Nanobody variants against the bacterial sulfur reduction protein DsrE

The surface of DsrE covered by this nanobody lies toward the target's C-terminal end and combines helices, strands and loops. It presents acidic side chains, hydrophobic patches and exposed backbone groups. Every structure and binding effect described here is computed rather than measured.

Target sequence: MARNLQEVSTVEAQKKVLIIQTSGLKTPERIPAPFFIATTAAAMDMDATVVFTMQGASIVRKGAAERTRIKEGGATIASFLDQAIESGVKLMVCHQALDLVGMEPDDCIEAVQEVVGAAAMLDMALESDIVLTF

Starting nanobody sequence: QVQLVETGGGLVQPGGSLRLSCTASGFDSPYAPEHWVRQAPGKGLEWLSSIGVRKSVKSYADSVKGRFTISRDNAKNTLYLQMNSLQPDDTAVYFCARGDYSYGSGAMAYWGQGTQVTVSS

Predicted structure:
């Protein structure tokens, strides 16, 4: 029964950040902040998850982020989304949001690995240290 | 009160075909990884095929590759297994199984009651 009492006594559970993204491509100016925050959380060794709800599901339609700019002449949403993905931010989508925007899971980018419902979202929120909504 | 219900089993001659269905109800999300597994008489469970949350993502055991096809109709919340070129050693009870977010994508957290497939002349 080898035990590192120092490791056991000093190990803290990884902090969890849940971001609920409700804004979609019709308000592109609202999109960079949640991804910047999620990327920063991951860089701080937090467990960061973005769940796309409501119109936010449109952000993860294949091809959409590459074609959408924050403002005319500006950066695309893809640069923020890709940076979050590269940093290990987890992406999930609400199934009711897919229905709302006329999508099926196959229409989502491959980085979206989970489709969740309200019960799963509540469970995630209950286990999170930080919950932010955009 | 989640439920998975298999249908479509029966008696078929060698070389024949059957299509199994599995209808899901009561789950928090209609989308989850889903699987077909069978159990031949006196044998253990044998994984056959899986389909991901994205229904374009599919995998098969070598023993059924080329003969069986997994598919899903999202609108009907129904999983299918098309079985062609059936042989006597395909005789088994066939189960559908479903993952869930809480159990990981490869987990088989929920199971149907099974449907009997018998291949004999």
């Amino acid at each position: 029964m080898a035990r590192n009492l120092q490791e056991v006594s000093t190990v803290e559970a990884q902090k969890k950040v849940l971001i609920i993204q409700t804004s979609g491509l019709k308000t592109p100016e609202r999109i960079p902040a949640p991804f910047f925050i999620a990327t920063t959380a991951a860089a701080m060794d937090m467990d960061a998850t973005v769940v796309f709800t409501m119109q936010g599901a449109s952000i993860v339609r294949k091809g959409a982020a590459e074609r959408t700019r924050i403002k005319e002449g500006g950066a695309t949403i893809a640069s923020f989304l890709d940076q979050a993905i590269e940093s290990g931010v987890k992406l999930m989508v609400c199934h009711q949001a897919l229905d709302l925007v006329g999508m099926e899971p196959d229409d989502c980018i491959e980085a979206v690995q989970e489709v969740v419902g309200a019960a799963a979202m509540l469970d995630m929120a209950l286990e999170s240290d930080i919950v932010l909504t955009f | 009160q989640v439920q998975l219900v298999e249908t479509g089993g029966g008696l078929v001659q060698p070389g024949g075909s059957l299509r199994l269905s599995c209808t899901a109800s009561g789950f928090d999300s209609p989308y989850a990884p889903e699987h077909w597994v069978r159990q031949a008489p006196g044998k253990g469970l044998e994984w056959l095929s899986s389909i991901g949350v994205r229904k374009s993502v599919k995998s098969y055991a070598d023993s059924v590759k080329g003969r069986f096809t997994i598919s899903r109709d999202n609108a009907k919340n129904t999983l299918y297994l098309q079985m062609n070129s059936l042989q006597p050693d395909d005789t088994a009870v066939y189960f559908c199984a479903r993952g869930d977010y809480s159990y990981g994508s490869g987990a088989m957290a929920y199971w149907g009651q099974g449907t009997q497939v018998t291949v004999s002349s």

Residues are numbered sequentially along each chain, not by an antibody scheme. All mutations are in the nanobody, and each variant is made from and compared with the template, the best design up to that point.

The first variant carries R54->I in CDR2. The arginine lies against target P105, D106 and E110 and hydrogen bonds to the backbone of E110 and V112. The mutation is predicted to weaken binding greatly, and the variant cannot be placed reliably on the target. The likely reason is that a short hydrocarbon side chain cannot donate those hydrogen bonds.

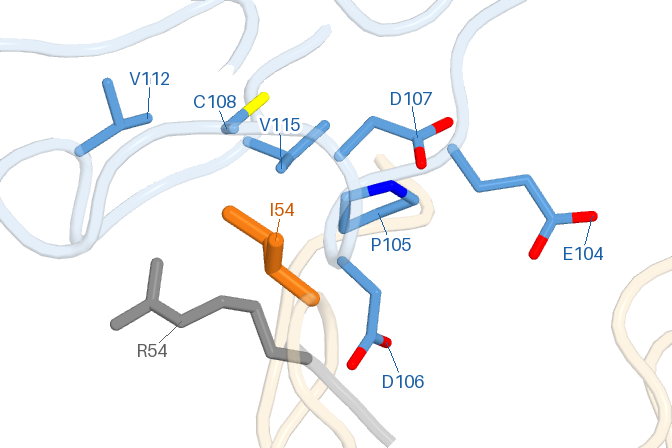
R54->I laid onto the template's pose, with the old side chain gray, the new one orange and target residues, including P105, D106 and V112, blue. These views use one predicted model apiece and draw its polar contacts as dashes; a bond that most other predictions lack is treated as absent in the text.

R54->Y puts an aromatic ring in place of the same arginine, beside the target loop holding E110 and V112. The predicted effect is strongly negative, and R54 stays. No dependable binding geometry emerges. Tyrosine can donate a hydrogen bond, but its rigid ring may be unable to aim the hydroxyl at the loop's backbone.

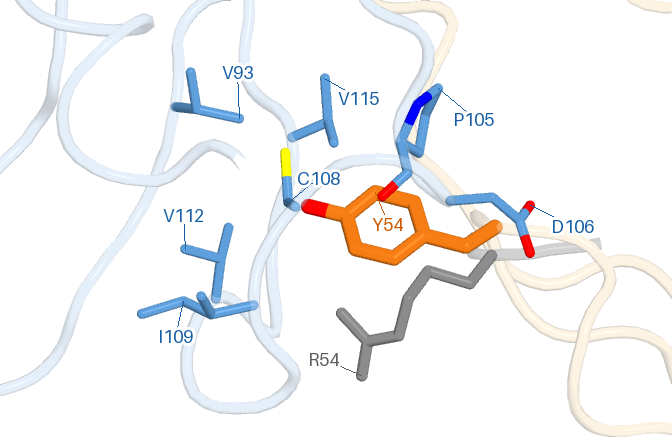
R54->Y superimposed on the template's pose, near target P105, D106, I109 and V112.

V53->I adds a carbon to the neighboring CDR2 residue, which rests on target V115. This variant is predicted to bind better and becomes the template. I53 lies against target E114, while the binder's R54 shifts a hydrogen bond from the backbone of target E110 to that of I109. The larger side chain may fill the space beside the target strand more fully.

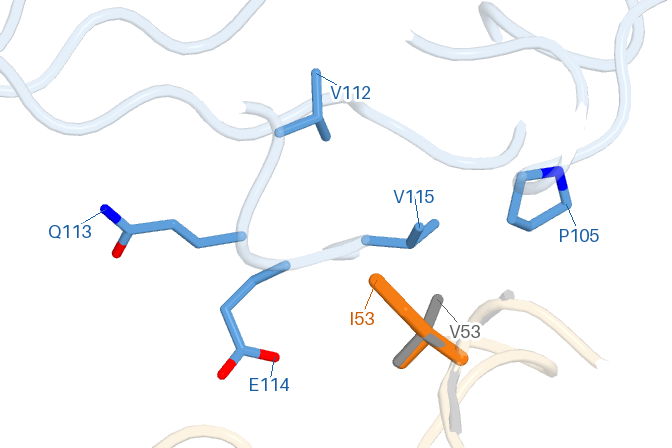
V53->I with target P105 and V112 through V115.

In CDR3, Y101->W enlarges a ring that in the current template touches target M92, E114 and M124. Predicted binding is essentially unchanged, so the tyrosine is kept. Tryptophan retains M124 but trades the other partners for target V116, A120 and D123, apparently an exchange of similar value.

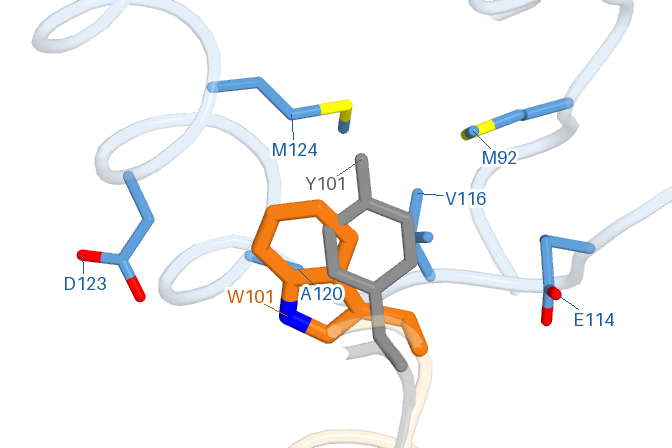
Y101->W among target M92, E114, V116, A120, D123 and M124.

D28->G removes a CDR1 side chain that hydrogen bonds to the target backbone from G117 through A120 and sits against G117 and A119. The residue's own backbone bonds to target H95. The variant is predicted to bind far worse, with no reliable placement, and is set aside. Aspartate probably caps the helix beginning at target A118, where free backbone NH groups suit a carboxylate. Glycine offers no such cap and may also loosen CDR1.

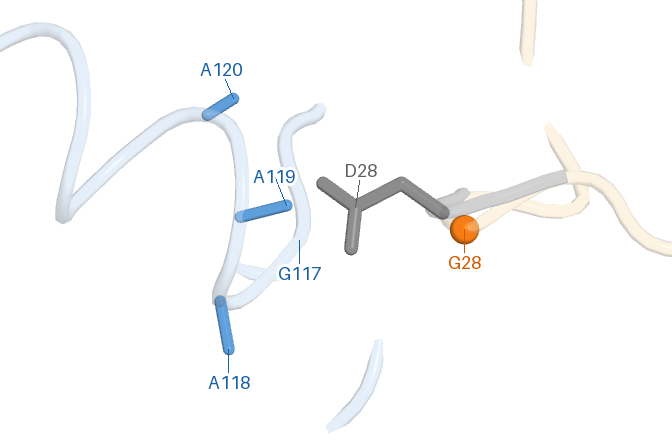
D28->G beside target G117, A118, A119 and A120.

R54->Q substitutes a neutral amide for an arginine that now forms a salt bridge with target E110, touches P105 and D106, and bonds to the backbone of I109 and V112. The predicted effect is neutral, and the template stands. Glutamine preserves the backbone bonds and the D106 contact. Elsewhere, binder I53 gains target P105 and V112, binder S29 swaps target H95 for V115, and binder D28 and S56 lose hydrogen bonds to target A118 and D106, respectively. Reaching the loop backbone seems to matter more at position 54 than charge.

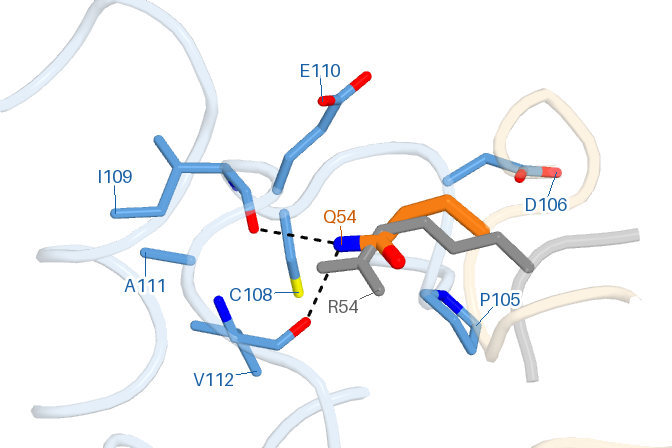
R54->Q with target P105, D106, I109, E110 and V112.

Y31->L replaces a CDR1 tyrosine nestled among target H95, L98, P105 and V115. Binding is predicted to weaken sharply, and Y31 is retained. The modelled complex is too uncertain to assign new contacts. Although the patch is largely nonpolar, leucine may lack the reach and flat face needed to span it.

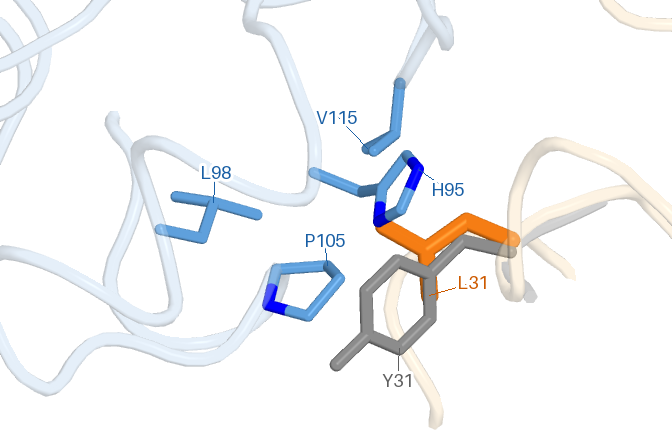
R-group change Y31->L laid onto the template's pose, with target H95, L98, P105 and V115.

R54->F places a nonpolar ring where arginine pairs with target E110 and bonds to the backbone of I109 and V112. This variant is predicted to bind much worse and is dropped. It finds no well-defined position on the target. Phenylalanine has no side-chain donor, so the result fits the idea that this site needs a flexible residue with a polar tip.

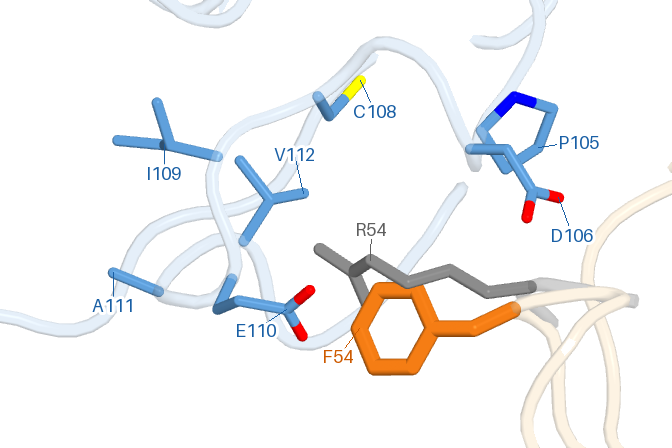
R54->F superimposed on the template's pose, near target D106, I109, E110 and V112.

Y31->W keeps an aromatic residue at the position that meets target H95, L98, P105 and V115, but makes it larger. The predicted effect is strongly negative, leaving the template as it is. No trustworthy arrangement of the two proteins results, so the explanation is tentative: the indole may be too broad for the space that tyrosine occupies.

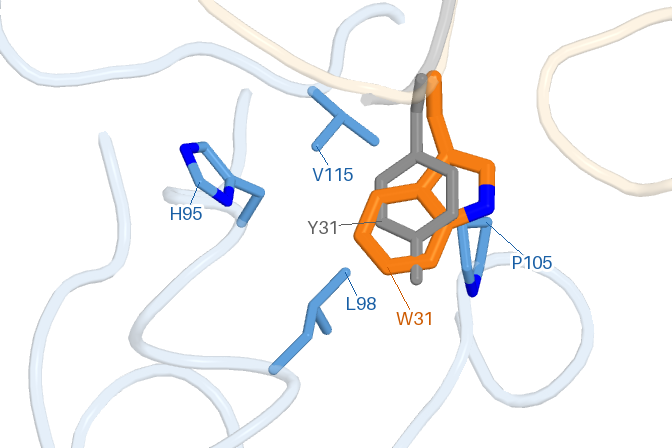
Y31->W with target H95, L98, P105 and V115.

Y101->R introduces a positive charge where the CDR3 tyrosine contacts target M92, E114 and M124. The mutation is predicted to strengthen binding and joins I53 in the template. R101 forms a salt bridge with E114 and lies along target A120 and M124. Arginine probably suits this mixed surface because its aliphatic stem preserves nonpolar contact while its tip pairs with the acid, a charge pairing that neither tyrosine nor tryptophan can make.

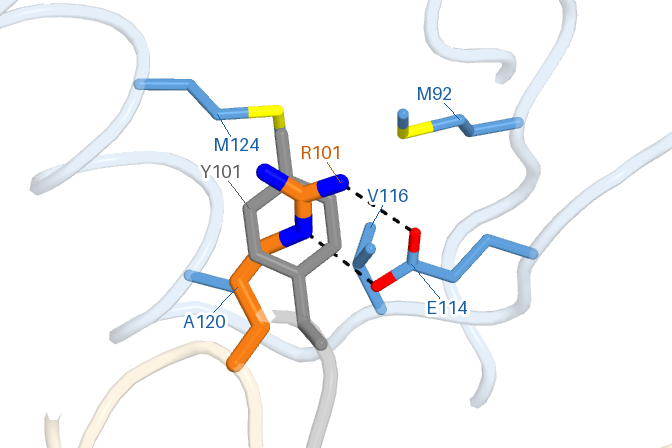
Y101->R among target M92, E114, V116, A120 and M124.

R54->K exchanges one long basic residue for another. In this template the arginine touches target D106 and E110 and bonds to the backbone of I109, E110 and V112. The variant is predicted to bind about equally well, and R54 remains. Lysine reproduces those backbone bonds and rests against target P105 and D106. Like glutamine, it carries a donor on a flexible chain, which appears to be sufficient here.

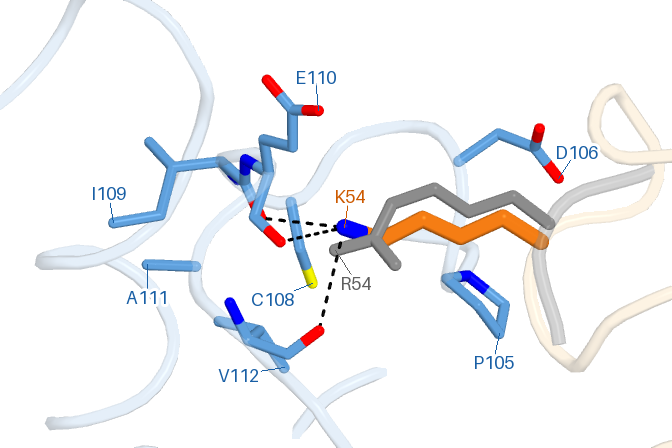
R54->K with target P105, D106, I109, E110 and V112.

I53->N puts a polar amide in place of the isoleucine lying against target E114. A large loss of binding is predicted, and the mutation is not kept. The nanobody's placement becomes uncertain. Although E114 is charged, position 53 probably supplies nonpolar contact along the strand, and asparagine would be costly to bury there without a hydrogen-bond partner.

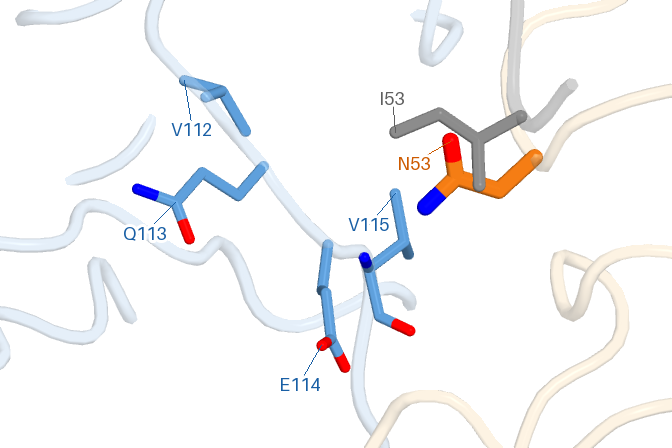
I53->N beside target V112, Q113, E114 and V115.

Y31->H brings a smaller, more polar ring to the site where tyrosine touches target H95, L98, P105 and V115. It is predicted to weaken binding, so the template keeps Y31. Histidine holds on to P105 and V115 but loses H95 and L98. The penalty is milder than for leucine or tryptophan, suggesting that a small flat ring fits but covers only part of the patch.

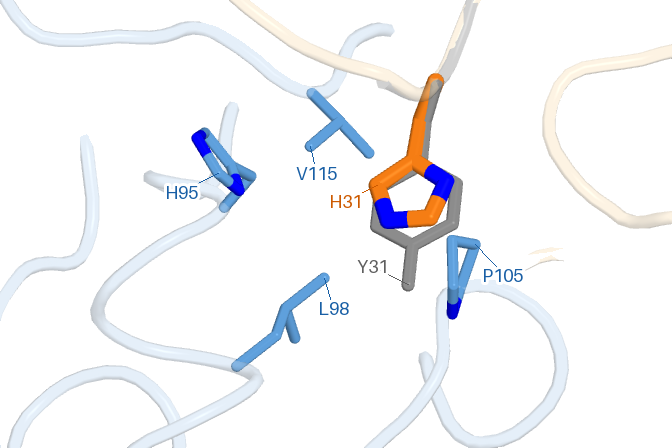
Y31->H with target H95, L98, P105 and V115.

V57->D adds a negative charge in CDR2, at a valine that makes no persistent contact with the target. The predicted effect is positive, and this variant becomes the template. The aspartate has no lasting target partner either, although binder I53 gains a contact with target P105. An indirect effect on the shape of CDR2 is possible, but the contacts do not establish a cause.

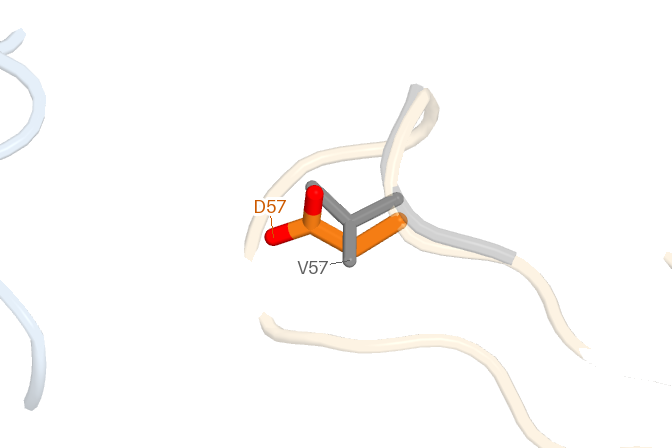
V57->D, with no target residue close enough to be drawn.

Y31->W is next made in the template carrying I53, D57 and R101, where tyrosine still meets target H95, L98, P105 and V115. The variant is again predicted to bind far worse and is discarded. This time its contacts can be read: W31 touches target E104, P105 and V115, and no longer H95 or L98. Binder S29 also loses target V116, and the framework residue N74 loses its hydrogen bond to target E104. The larger ring seems to shift off the patch and disturb nearby contacts.

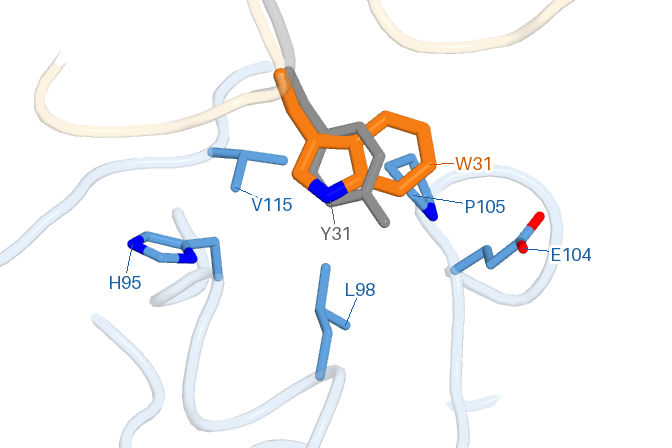
Y31->W with target H95, L98, E104, P105 and V115.

I53->V restores the starting residue where isoleucine now touches target P105 and E114. The predicted effect is negative, and I53 is retained. Valine keeps P105 but meets target V115 instead of E114. This agrees with the earlier comparison and suggests that isoleucine's extra reach remains useful after the other mutations.

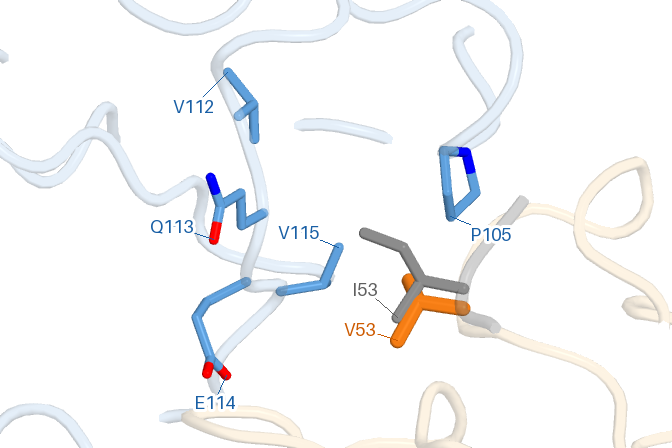
I53->V with target P105 and V112 through V115.

The best design overall carries V53->I/V57->D/Y101->R. It is predicted to bind far better than the starting nanobody, with moderate confidence in the modelled interface.

Final nanobody sequence: QVQLVETGGGLVQPGGSLRLSCTASGFDSPYAPEHWVRQAPGKGLEWLSSIGIRKSDKSYADSVKGRFTISRDNAKNTLYLQMNSLQPDDTAVYFCARGDRSYGSGAMAYWGQGTQVTVSS

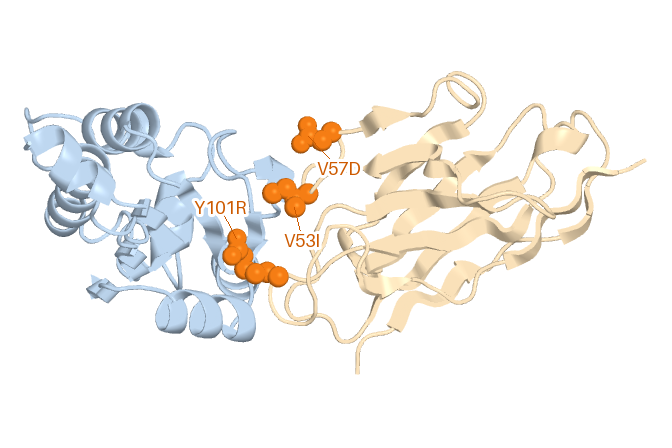
The final complex, with the target pale blue, the nanobody pale orange and the side chains from V53->I/V57->D/Y101->R as orange spheres.

Against this surface, the predictions favor a binder anchored by positions 28, 31, 53 and 54. Position 28 favors aspartate, whose carboxylate meets the target backbone from G117 through A120, though only glycine is compared with it. Position 31 favors tyrosine, which spans target H95, L98, P105 and V115. Position 53 needs a hydrophobic side chain, preferably isoleucine over valine. Position 54 needs a long, flexible hydrogen-bond donor for the backbone of target I109 and V112, and arginine, lysine and glutamine serve about equally well.

Around these anchors, predicted binding benefits from arginine at 101, opposite target E114, and, for reasons that remain unclear, from aspartate at 57. Binder K55 and N74 also engage target E104, and binder S102 bonds to target A119, A120 and D123, but no variant tests their contribution. The predictions argue against glycine at 28, against leucine, histidine or tryptophan at 31, against asparagine at 53, and against isoleucine or aromatic rings at 54.